Q: The target is the thiol:disulfide interchange protein DsbD from Pseudomonadota, with this sequence: MTQQTLDVTGLKCPLPILRAKKALAALETGDELTVLATDAGAPDDFAAFCKQTGHALLASETLDGGVFKLVLKHK

The starting antibody Fv has a heavy chain (HC) and a light chain (LC), each numbered sequentially: VH: QVQLVQSGAEVKKPGASVKVSCKAFGYTFTDDAMHWVRQAPGQGLEWVGWIIPDIGFTKYAQKFQGRVTMTRDTSISTAYMELSRLRSDDTAVYYCARLPFPDGYTQKLVWGQGTMVTVSS VL: DIQMTQSPSSVSASVGDRVTIACRASQDISNYLNWYQQRPGKAPQLLIYAASNLDSGVPSRFSGSGSGTDFTLTINSLQPEDFATYYCQQYFSSPHTFGGGTKLEIK

Here is the predicted structure of the unmutated complex.
């Protein structure tokens, strides 16, 4: 199992999703991607992204300073 | 070379629907968002929405929500925009476009040639 | 939605002139602003991204500046081929709205 972090703080729709899609393409089934984002729509966008792609959304947290932490698991 | 080729002009009556296609050449269709933008005759550009072709994820401008549907067929690298319940003020050239990202991640920007949609009684 | 206001709506100028076009956002969009050139009968073409970065192949007489809400496109030493309509566009948030355009006419 590989765990990787993607920092997309400061980026706005659609860039967080596009970056995550690219990062996941380099990962294998069961690997995890942690996404750090500040775009207000990111939690909903990543929930929809996982639903559409079949990747799992393991966690969706709001951290201090308005940073969202989203943990994805490759399908 | 990077190119977007759109379907031909359409003439529609009010209340009908139109579906415009946009075929991509020369790049990996699934890497970026595809935007749709329209321009009424003699008017400015108006953003309609975007789709991420790989996953079918969409966002639409509020004024089109409920009337526009953006889809794609990745096997033929083609995006689609369907606009329903057409009104005369939907008469415009409809463009598909691939737009740049702010972080310096550079893909060739390209616009389709445009598709004229005329809505008249 | 973020509203983008361009001014002037049209301008008439001579070859060699310096022309300035303004774009104002209804809220802070940082530097997430593009400038496009559209010649009659053609699709738009990118000039400037991220407020100030020239796209590849764009002549150095074009420049962009600004951040937050106030942005400027400047054309130094206007050339005959610069006859076109110019649009700003924000991509800070969806919908990625455009300004109303500025038509540049060469005397």
């Amino acid at each position: 199992m590989t765990q990787q972090t993607l920092d997309v703080t400061g980026l706005k729709c659609p860039l967080p999703i596009l970056r995550a899609k690219k990062a996941l393409a380099a990962l294998e089934t069961g690997d995890e991607l942690t996404v750090l984002a500040t775009d207000a729509g990111a939690p909903d966008d990543f929930a929809a992204f996982c639903k559409q792609t079949g990747h799992a959304l393991l966690a969706s947290e709001t951290l201090d300073g308005g940073v969202f932490k989203l943990v994805l698991k490759h399908k | 070379q990077v190119q977007l080729v759109q379907s031909g002009a359409e003439v529609k009556k009010p209340g009908a629907s139109v579906k415009v296609s946009c075929k991509a050449f020369g790049y990996t269709f699934t890497d970026d968002a595809m935007h749709w933008v329209r321009q009424a005759p003699g008017q400015g550009l108006e953003w309609v929405g975007w789709i991420i072709p790989d996953i079918g994820f969409t966002k639409y401008a509020q004024k089109f929500q409920g009337r526009v549907t953006m889809t794609r067929d990745t096997s033929i690298s083609t995006a689609y925009m369907e606009l329903s319940r057409l009104r005369s003020d939907d008469t415009a050239v409809y463009y598909c476009a691939r737009l740049p990202f702010p972080d310096g991640y550079t893909q060739k920007l390209v616009w389709g040639q445009g598709t004229m949609v005329t809505v008249s009684s | 939605d973020i509203q983008m206001t361009q001014s002037p709506s049209s301008v008439s100028a001579s070859v060699g002139d310096r022309v300035t076009i303004a774009c104002r956002a209804s809220q802070d969009i940082s530097n997430y602003l593009n400038w496009y050139q559209q010649r009659p009968g053609k699709a738009p073409q990118l000039l400037i991204y991220a407020a100030s970065n020239l796209d590849s192949g764009v002549p150095s007489r074009f420049s962009g500046s600004g951040s937050g809400t106030d942005f400027t496109l400047t054309i130094n030493s206007l050339q005959p081929e610069d006859f076109a309509t110019y649009y700003c566009q924000q991509y800070f948030s969806s919908p990625h709205t455009f300004g109303g355009g500025t038509k540049l006419e060469i005397k």

A: All structures and binding effects here are computed predictions, not laboratory measurements.

Q: True or false: HC I52N + LC H96Y, in CDR-H2 and CDR-L3, weakens predicted binding.

A: True, so the start remains the working design. A hydrophobic isoleucine becomes a polar amide, and a histidine becomes a larger phenol. Neither design has a reliable placement on the target, so contacts cannot explain the loss.

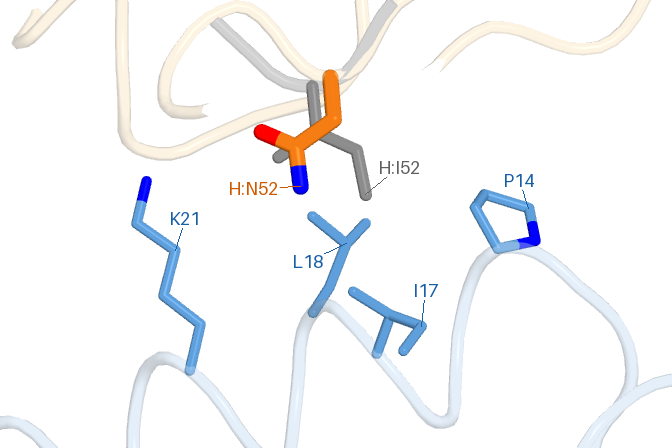
HC I52N is shown with target P14, I17, L18 and K21, with the old side chain gray, the new one orange and target residues blue. These views use one predicted model apiece and draw its polar contacts as dashes; the text goes by what most predictions agree on, which may be fewer bonds.

Q: How would you describe the impact of HC D103W + LC F92W, in CDR-H3 and CDR-L3?

A: Negative, according to the prediction, and both edits are dropped. Each introduces a bulky indole, and one also removes a negative charge. With the binding geometry uncertain, the cause stays open.

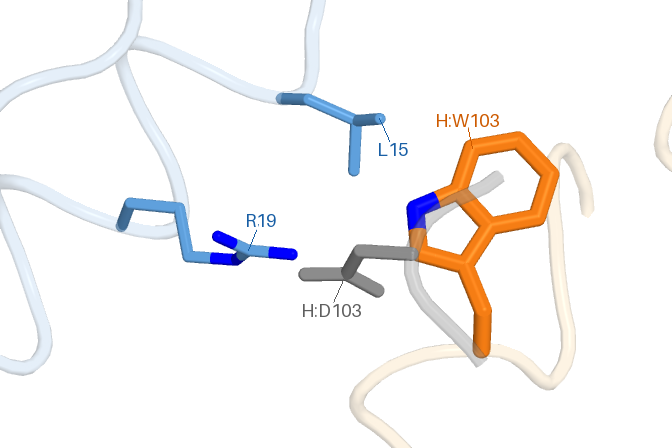
HC D103W appears with target L15 and R19, with the old binder laid onto the new pose.

Q: Might HC I52F + HC F57M, both in CDR-H2, be expected to bind more poorly?

A: Yes, poorer binding is expected, so the working design stands. Both positions stay hydrophobic, but one gains a ring and the other loses one. Shape may therefore matter, though there are no trustworthy contacts to confirm it.

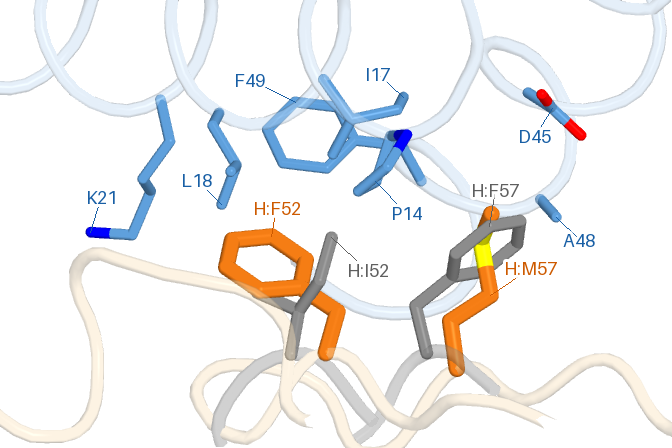
HC I52F + HC F57M is shown among target P14, I17, L18, K21, D45, A48 and F49.

Q: Say HC D103Y + LC Y91E goes into CDR-H3 and CDR-L3. Gain, loss, or no real change?

A: A predicted loss, and the pair is set aside. One loop trades an acid for an aromatic ring while the other does the reverse. The complex is too uncertain to show which trade hurts.

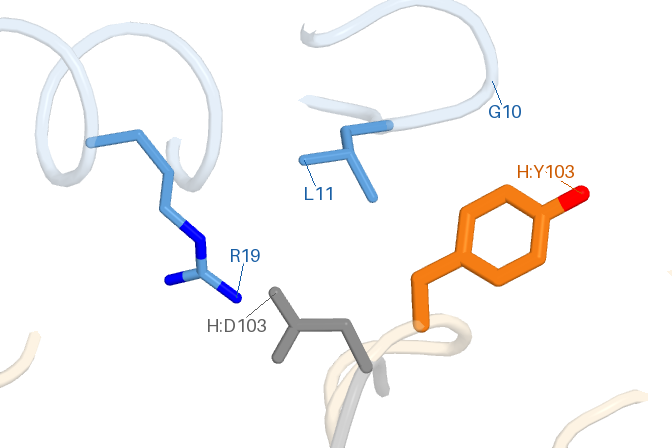
HC D103Y is drawn with target G10, L11 and R19.

Q: How does HC T30E + LC Y32W, in CDR-H1 and CDR-L1, look for binding?

A: Unremarkable, with predicted binding about the same. The added charge and larger ring leave the binder's placement unresolved, and neither is kept.

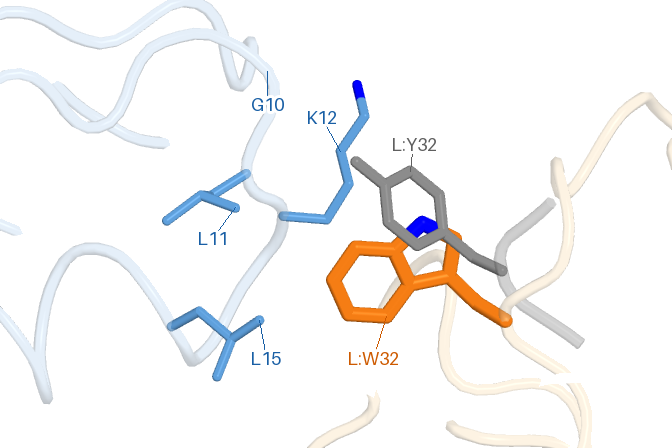
LC Y32W appears with target G10, L11, K12 and L15.

Q: True or false: HC T30Y alone makes a weaker binder.

A: False; modelled binding hardly shifts, and threonine stays. This CDR-H1 position seems to tolerate a much larger side chain, although no dependable pose shows why.

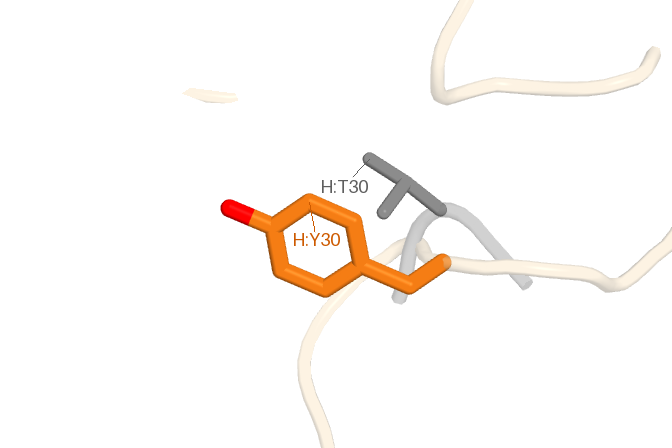
HC T30Y is shown with no target residue close enough to draw.

Q: What is the impact of HC I55T + HC F57I, in CDR-H2?

A: Negative in the prediction, so neither edit carries forward. Both reduce the loop's hydrophobic surface, which could be the cost, but the contacts are uncertain and the two effects cannot be separated.

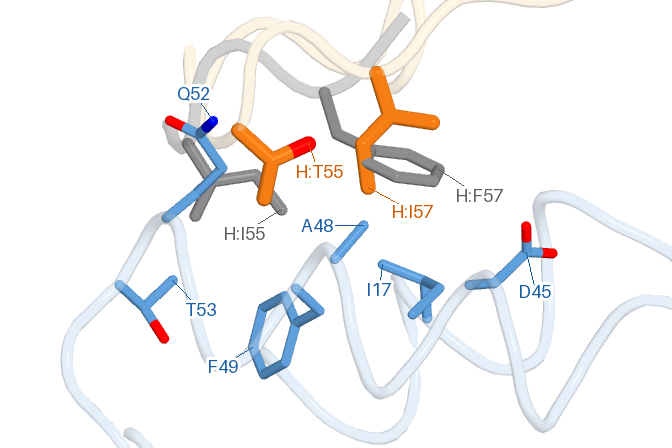
HC I55T + HC F57I is shown with target I17, D45, A48, F49, Q52 and T53.

Q: Might HC D54K, in the same loop, bind more poorly?

A: Yes, weaker binding is expected, and aspartate stays. The edit reverses a charge, suggesting that an acid suits this position, though neither version settles against the target clearly enough to identify a partner.

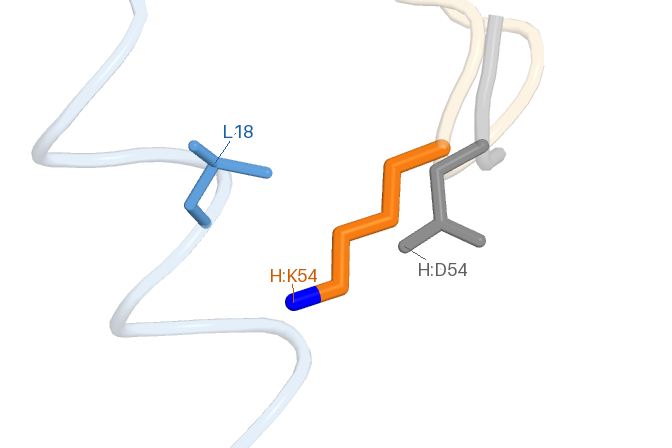
HC D54K appears with target L18, with the old binder superimposed on the new pose.

Q: Suppose CDR-H3 takes HC T106S. Gain, loss, or no real change?

A: A predicted gain, and this becomes the working design. The binder now adopts a credible pose, yet HC S106 makes no consistent contact with the target. Serine keeps the hydroxyl and sheds a methyl group, so it may help the loop's conformation; direct contacts do not explain the gain.

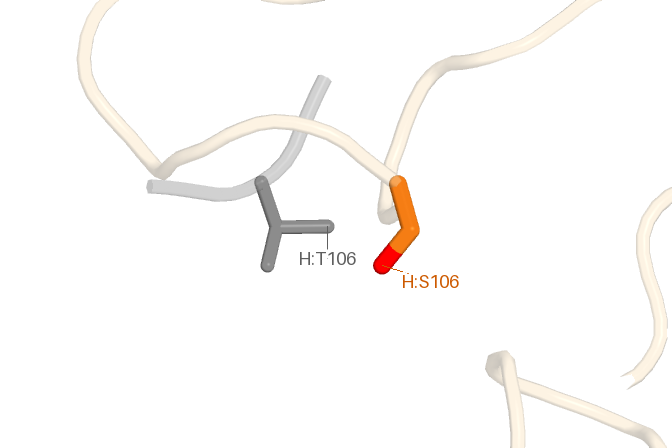
HC T106S is shown with the old binder laid onto the new pose and no target residue near enough to draw.

Q: On that background, how does LC F92I look?

A: Poor; computed binding deteriorates, and the edit is dropped. In CDR-L3, LC F92 rests against target K12, whereas the isoleucine variant has no reliable pose. A flat ring may cover lysine's long hydrocarbon stem better than a branched side chain does.

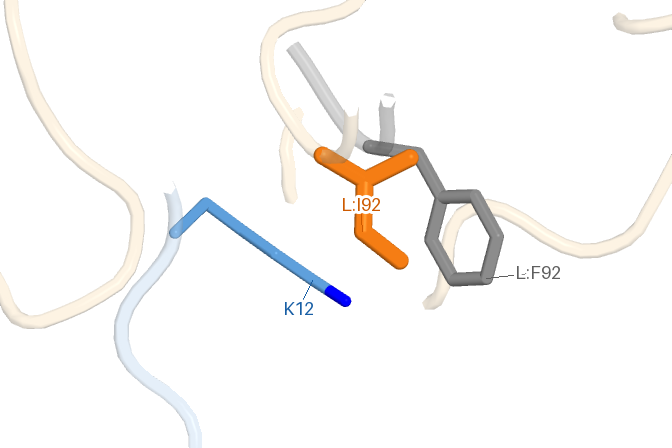
LC F92I appears with target K12, with the variant laid onto the earlier design's pose.

Q: True or false: HC F101E, in CDR-H3, weakens binding.

A: True, as modelled, so the working design is unchanged. HC F101 lies against target L18 and K22, and with glutamate the placement becomes uncertain. In this version of the loop, a charge apparently cannot make up for the lost packing.

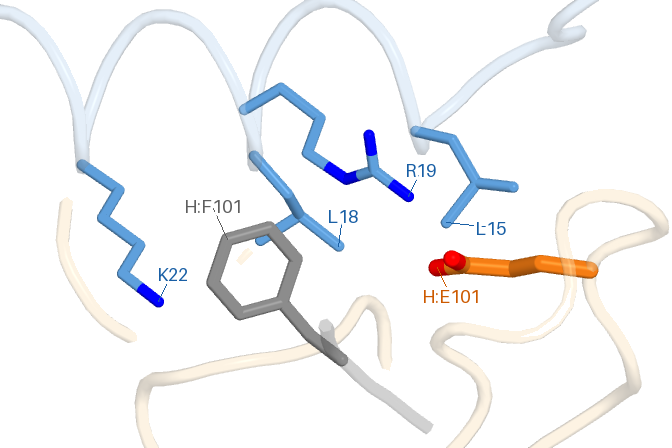
HC F101E is shown with target L15, L18, R19 and K22, with the variant superimposed on the earlier pose.

Q: How would you describe the impact of HC D54W + HC F101T?

A: Strongly negative, by prediction, and both are discarded. HC D54 forms a salt bridge with target K21, which tryptophan cannot make, while threonine removes the ring that meets target L18 and K22. No clear pose remains. Disturbing CDR-H2 and CDR-H3 together may account for the size of the loss.

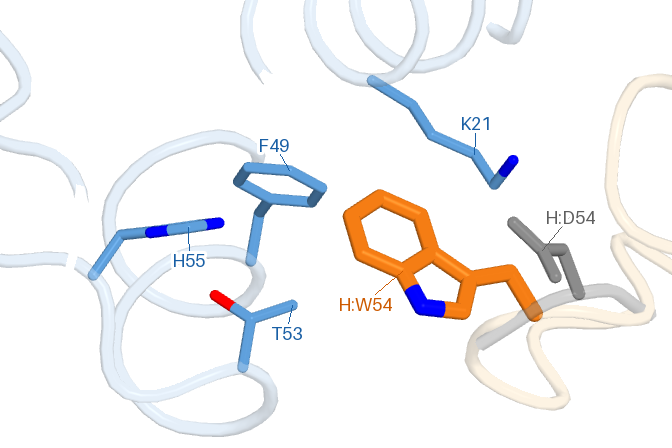
HC D54W is drawn with target K21, F49, T53 and H55.

Q: Might HC I55A be expected to bind more poorly?

A: Yes, far poorer binding is expected, so isoleucine stays. HC I55 nestles against F49 and T53 on a target helix, and its backbone hydrogen-bonds to target Q52. With alanine, the pose is no longer well defined. Since alanine retains the backbone groups, the missing hydrophobic bulk is the likely cause.

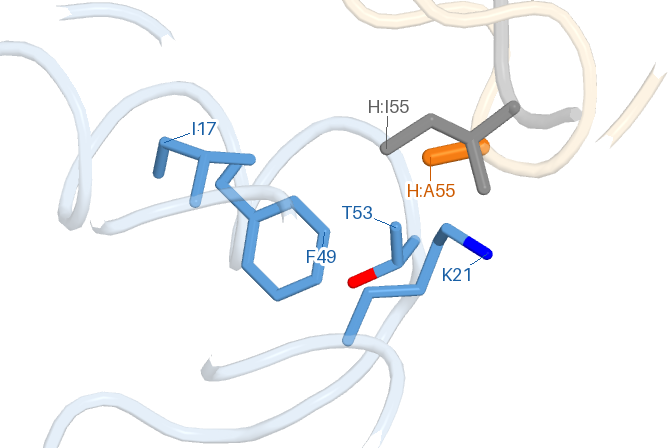
HC I55A appears with target I17, K21, F49 and T53.

Q: Say the binder takes HC F57L + HC G104Y, in CDR-H2 and CDR-H3. Gain, loss, or no real change?

A: A large predicted gain, and both edits join the working design. HC F57 touches target I17, D45, A48 and Q52; leucine keeps A48 and Q52, gives up the others and reaches F49. HC G104 has no stable contact, and tyrosine only grazes target L11 and L15.

Meanwhile, the unedited HC Q107 gains hydrogen bonds to the backbone of target K12 and C13, plus packing against target L15. Leucine may fit the helix better, or replacing flexible glycine may organize CDR-H3, but this step isolates neither edit.

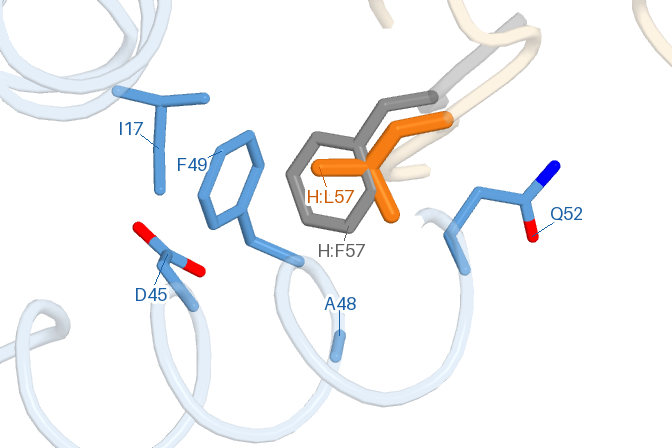
HC F57L is shown with target I17, D45, A48, F49 and Q52.

Q: How does HC P100V + HC F101Q, in CDR-H3, look for binding?

A: Very promising: predicted binding improves greatly, and the pair is carried forward. Neither proline nor valine at HC 100 steadily touches the target. At HC 101, phenylalanine's packing against target L18, R19 and K22 gives way to glutamine lying against L15 and hydrogen-bonding to R19.

Elsewhere, LC Y32 loses its packing with target G10, as does LC Y91 with target K12. A polar partner for arginine and a backbone freed from proline's constraint may outweigh those losses, though the credit belongs to the pair.

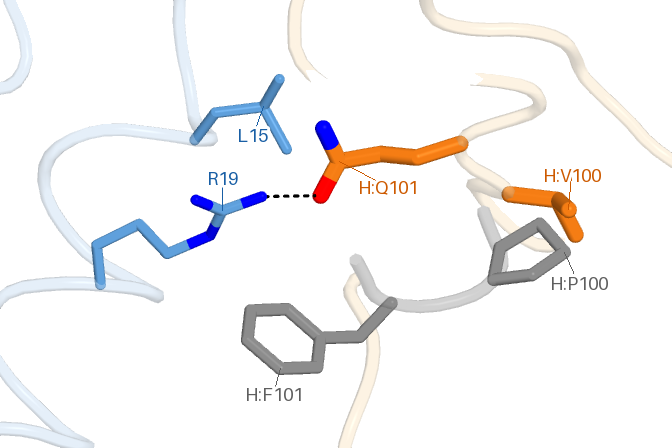
HC P100V + HC F101Q appears with target L15 and R19, with the old binder laid onto the new pose.

Q: True or false: HC I55Q + HC L99Y, in CDR-H2 and CDR-H3, makes a weaker binder.

A: True, far weaker in the prediction, and neither edit is kept. Glutamine at HC 55 still touches target K21 and T53 but loses F49 and the backbone hydrogen bond to Q52. HC L99 sits against target P14 and L15, whereas tyrosine finds no lasting contact.

HC W50 also loses its packing with target P14, and HC Q107 its bond to the target K12 backbone. Both edited sites seem to suit aliphatic side chains, though their shares of the loss are unknown.

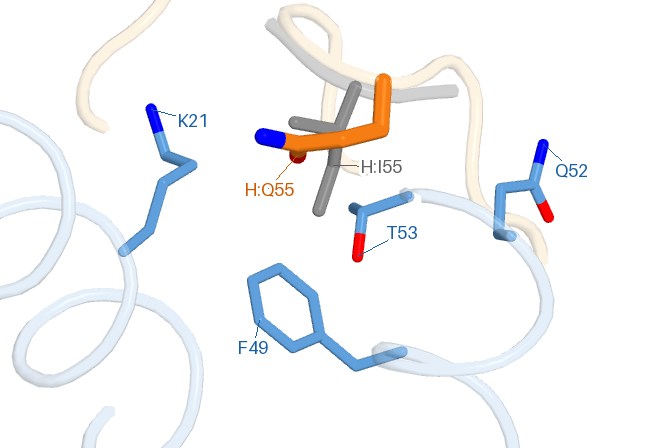
HC I55Q is drawn with target K21, F49, Q52 and T53.

Q: How would you describe the impact of HC Q101E + LC F92D?

A: Negligible, as predicted, so the working design stays. Glutamate at HC 101 keeps the contact with target L15 and turns the hydrogen bond to target R19 into a salt bridge. LC 92 exchanges packing against target K12 for a salt bridge with it. The cost of stripping water from charged groups, along with the lost ring, may offset the new attractions.

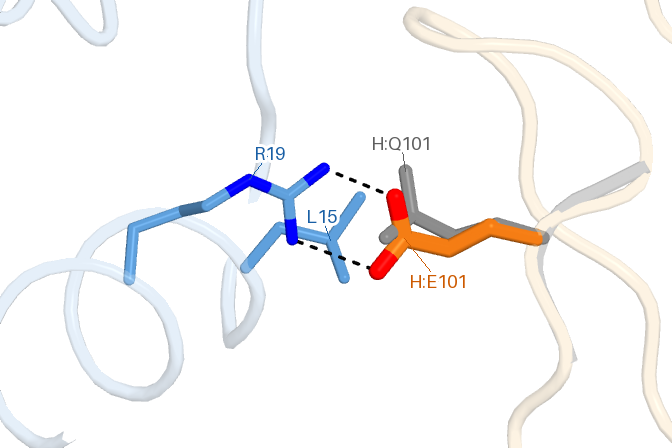
HC Q101E is shown with target L15 and R19.

Q: Which design ranks best overall?

A: The one carrying HC F57L + HC P100V + HC F101Q + HC G104Y + HC T106S. It has a confidently modelled interface and is predicted to bind far better than the start.

Its sequence is: VH: QVQLVQSGAEVKKPGASVKVSCKAFGYTFTDDAMHWVRQAPGQGLEWVGWIIPDIGLTKYAQKFQGRVTMTRDTSISTAYMELSRLRSDDTAVYYCARLVQPDYYSQKLVWGQGTMVTVSS VL: DIQMTQSPSSVSASVGDRVTIACRASQDISNYLNWYQQRPGKAPQLLIYAASNLDSGVPSRFSGSGSGTDFTLTINSLQPEDFATYYCQQYFSSPHTFGGGTKLEIK

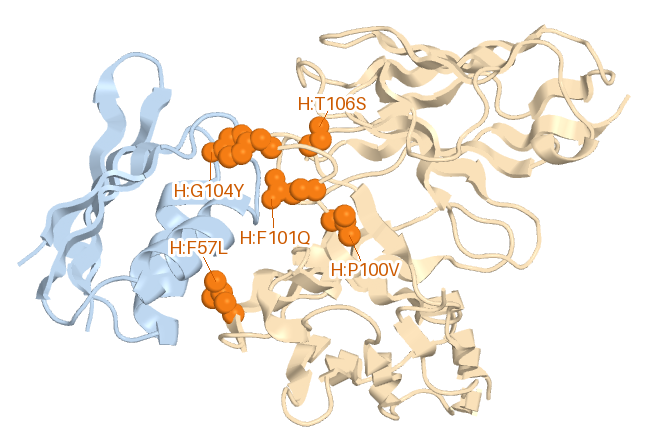
The whole final complex shows the target in pale blue and the binder in pale orange, with side chains that differ from the start as orange spheres.

Q: What does this target want from a binder?

A: The predictions favor aliphatic CDR-H2 side chains against the target's helices: HC I52 on I17, L18 and K21, HC I55 on K21, F49 and T53, and HC L57 on A48, F49 and Q52. Complementary charges accompany them, pairing HC D54 with target K21 and HC K59 with target D45.

Around the target's G10 to P14 loop, they favor hydrophobic packing from HC W50, L99, Y104 and Y105 and from LC Y32 and F92. Polar groups hydrogen-bond to the target's backbone: HC Y104 to D7, LC Y32 to G10, HC Q107 to K12 and C13, and LC H96 to C13. HC Q101 supplies a polar partner for target R19. Without steady contacts of their own, serine is preferred to threonine at HC 106, and HC V100 does well alongside HC Q101.

The predictions argue against shrinking HC I55, reversing the charge of HC D54 or putting isoleucine at LC 92. Replacing HC I52, L99 or D103 also looks risky, though that evidence comes only from paired edits. Extra salt bridges that displace existing contacts bring no expected gain in the pair examined here.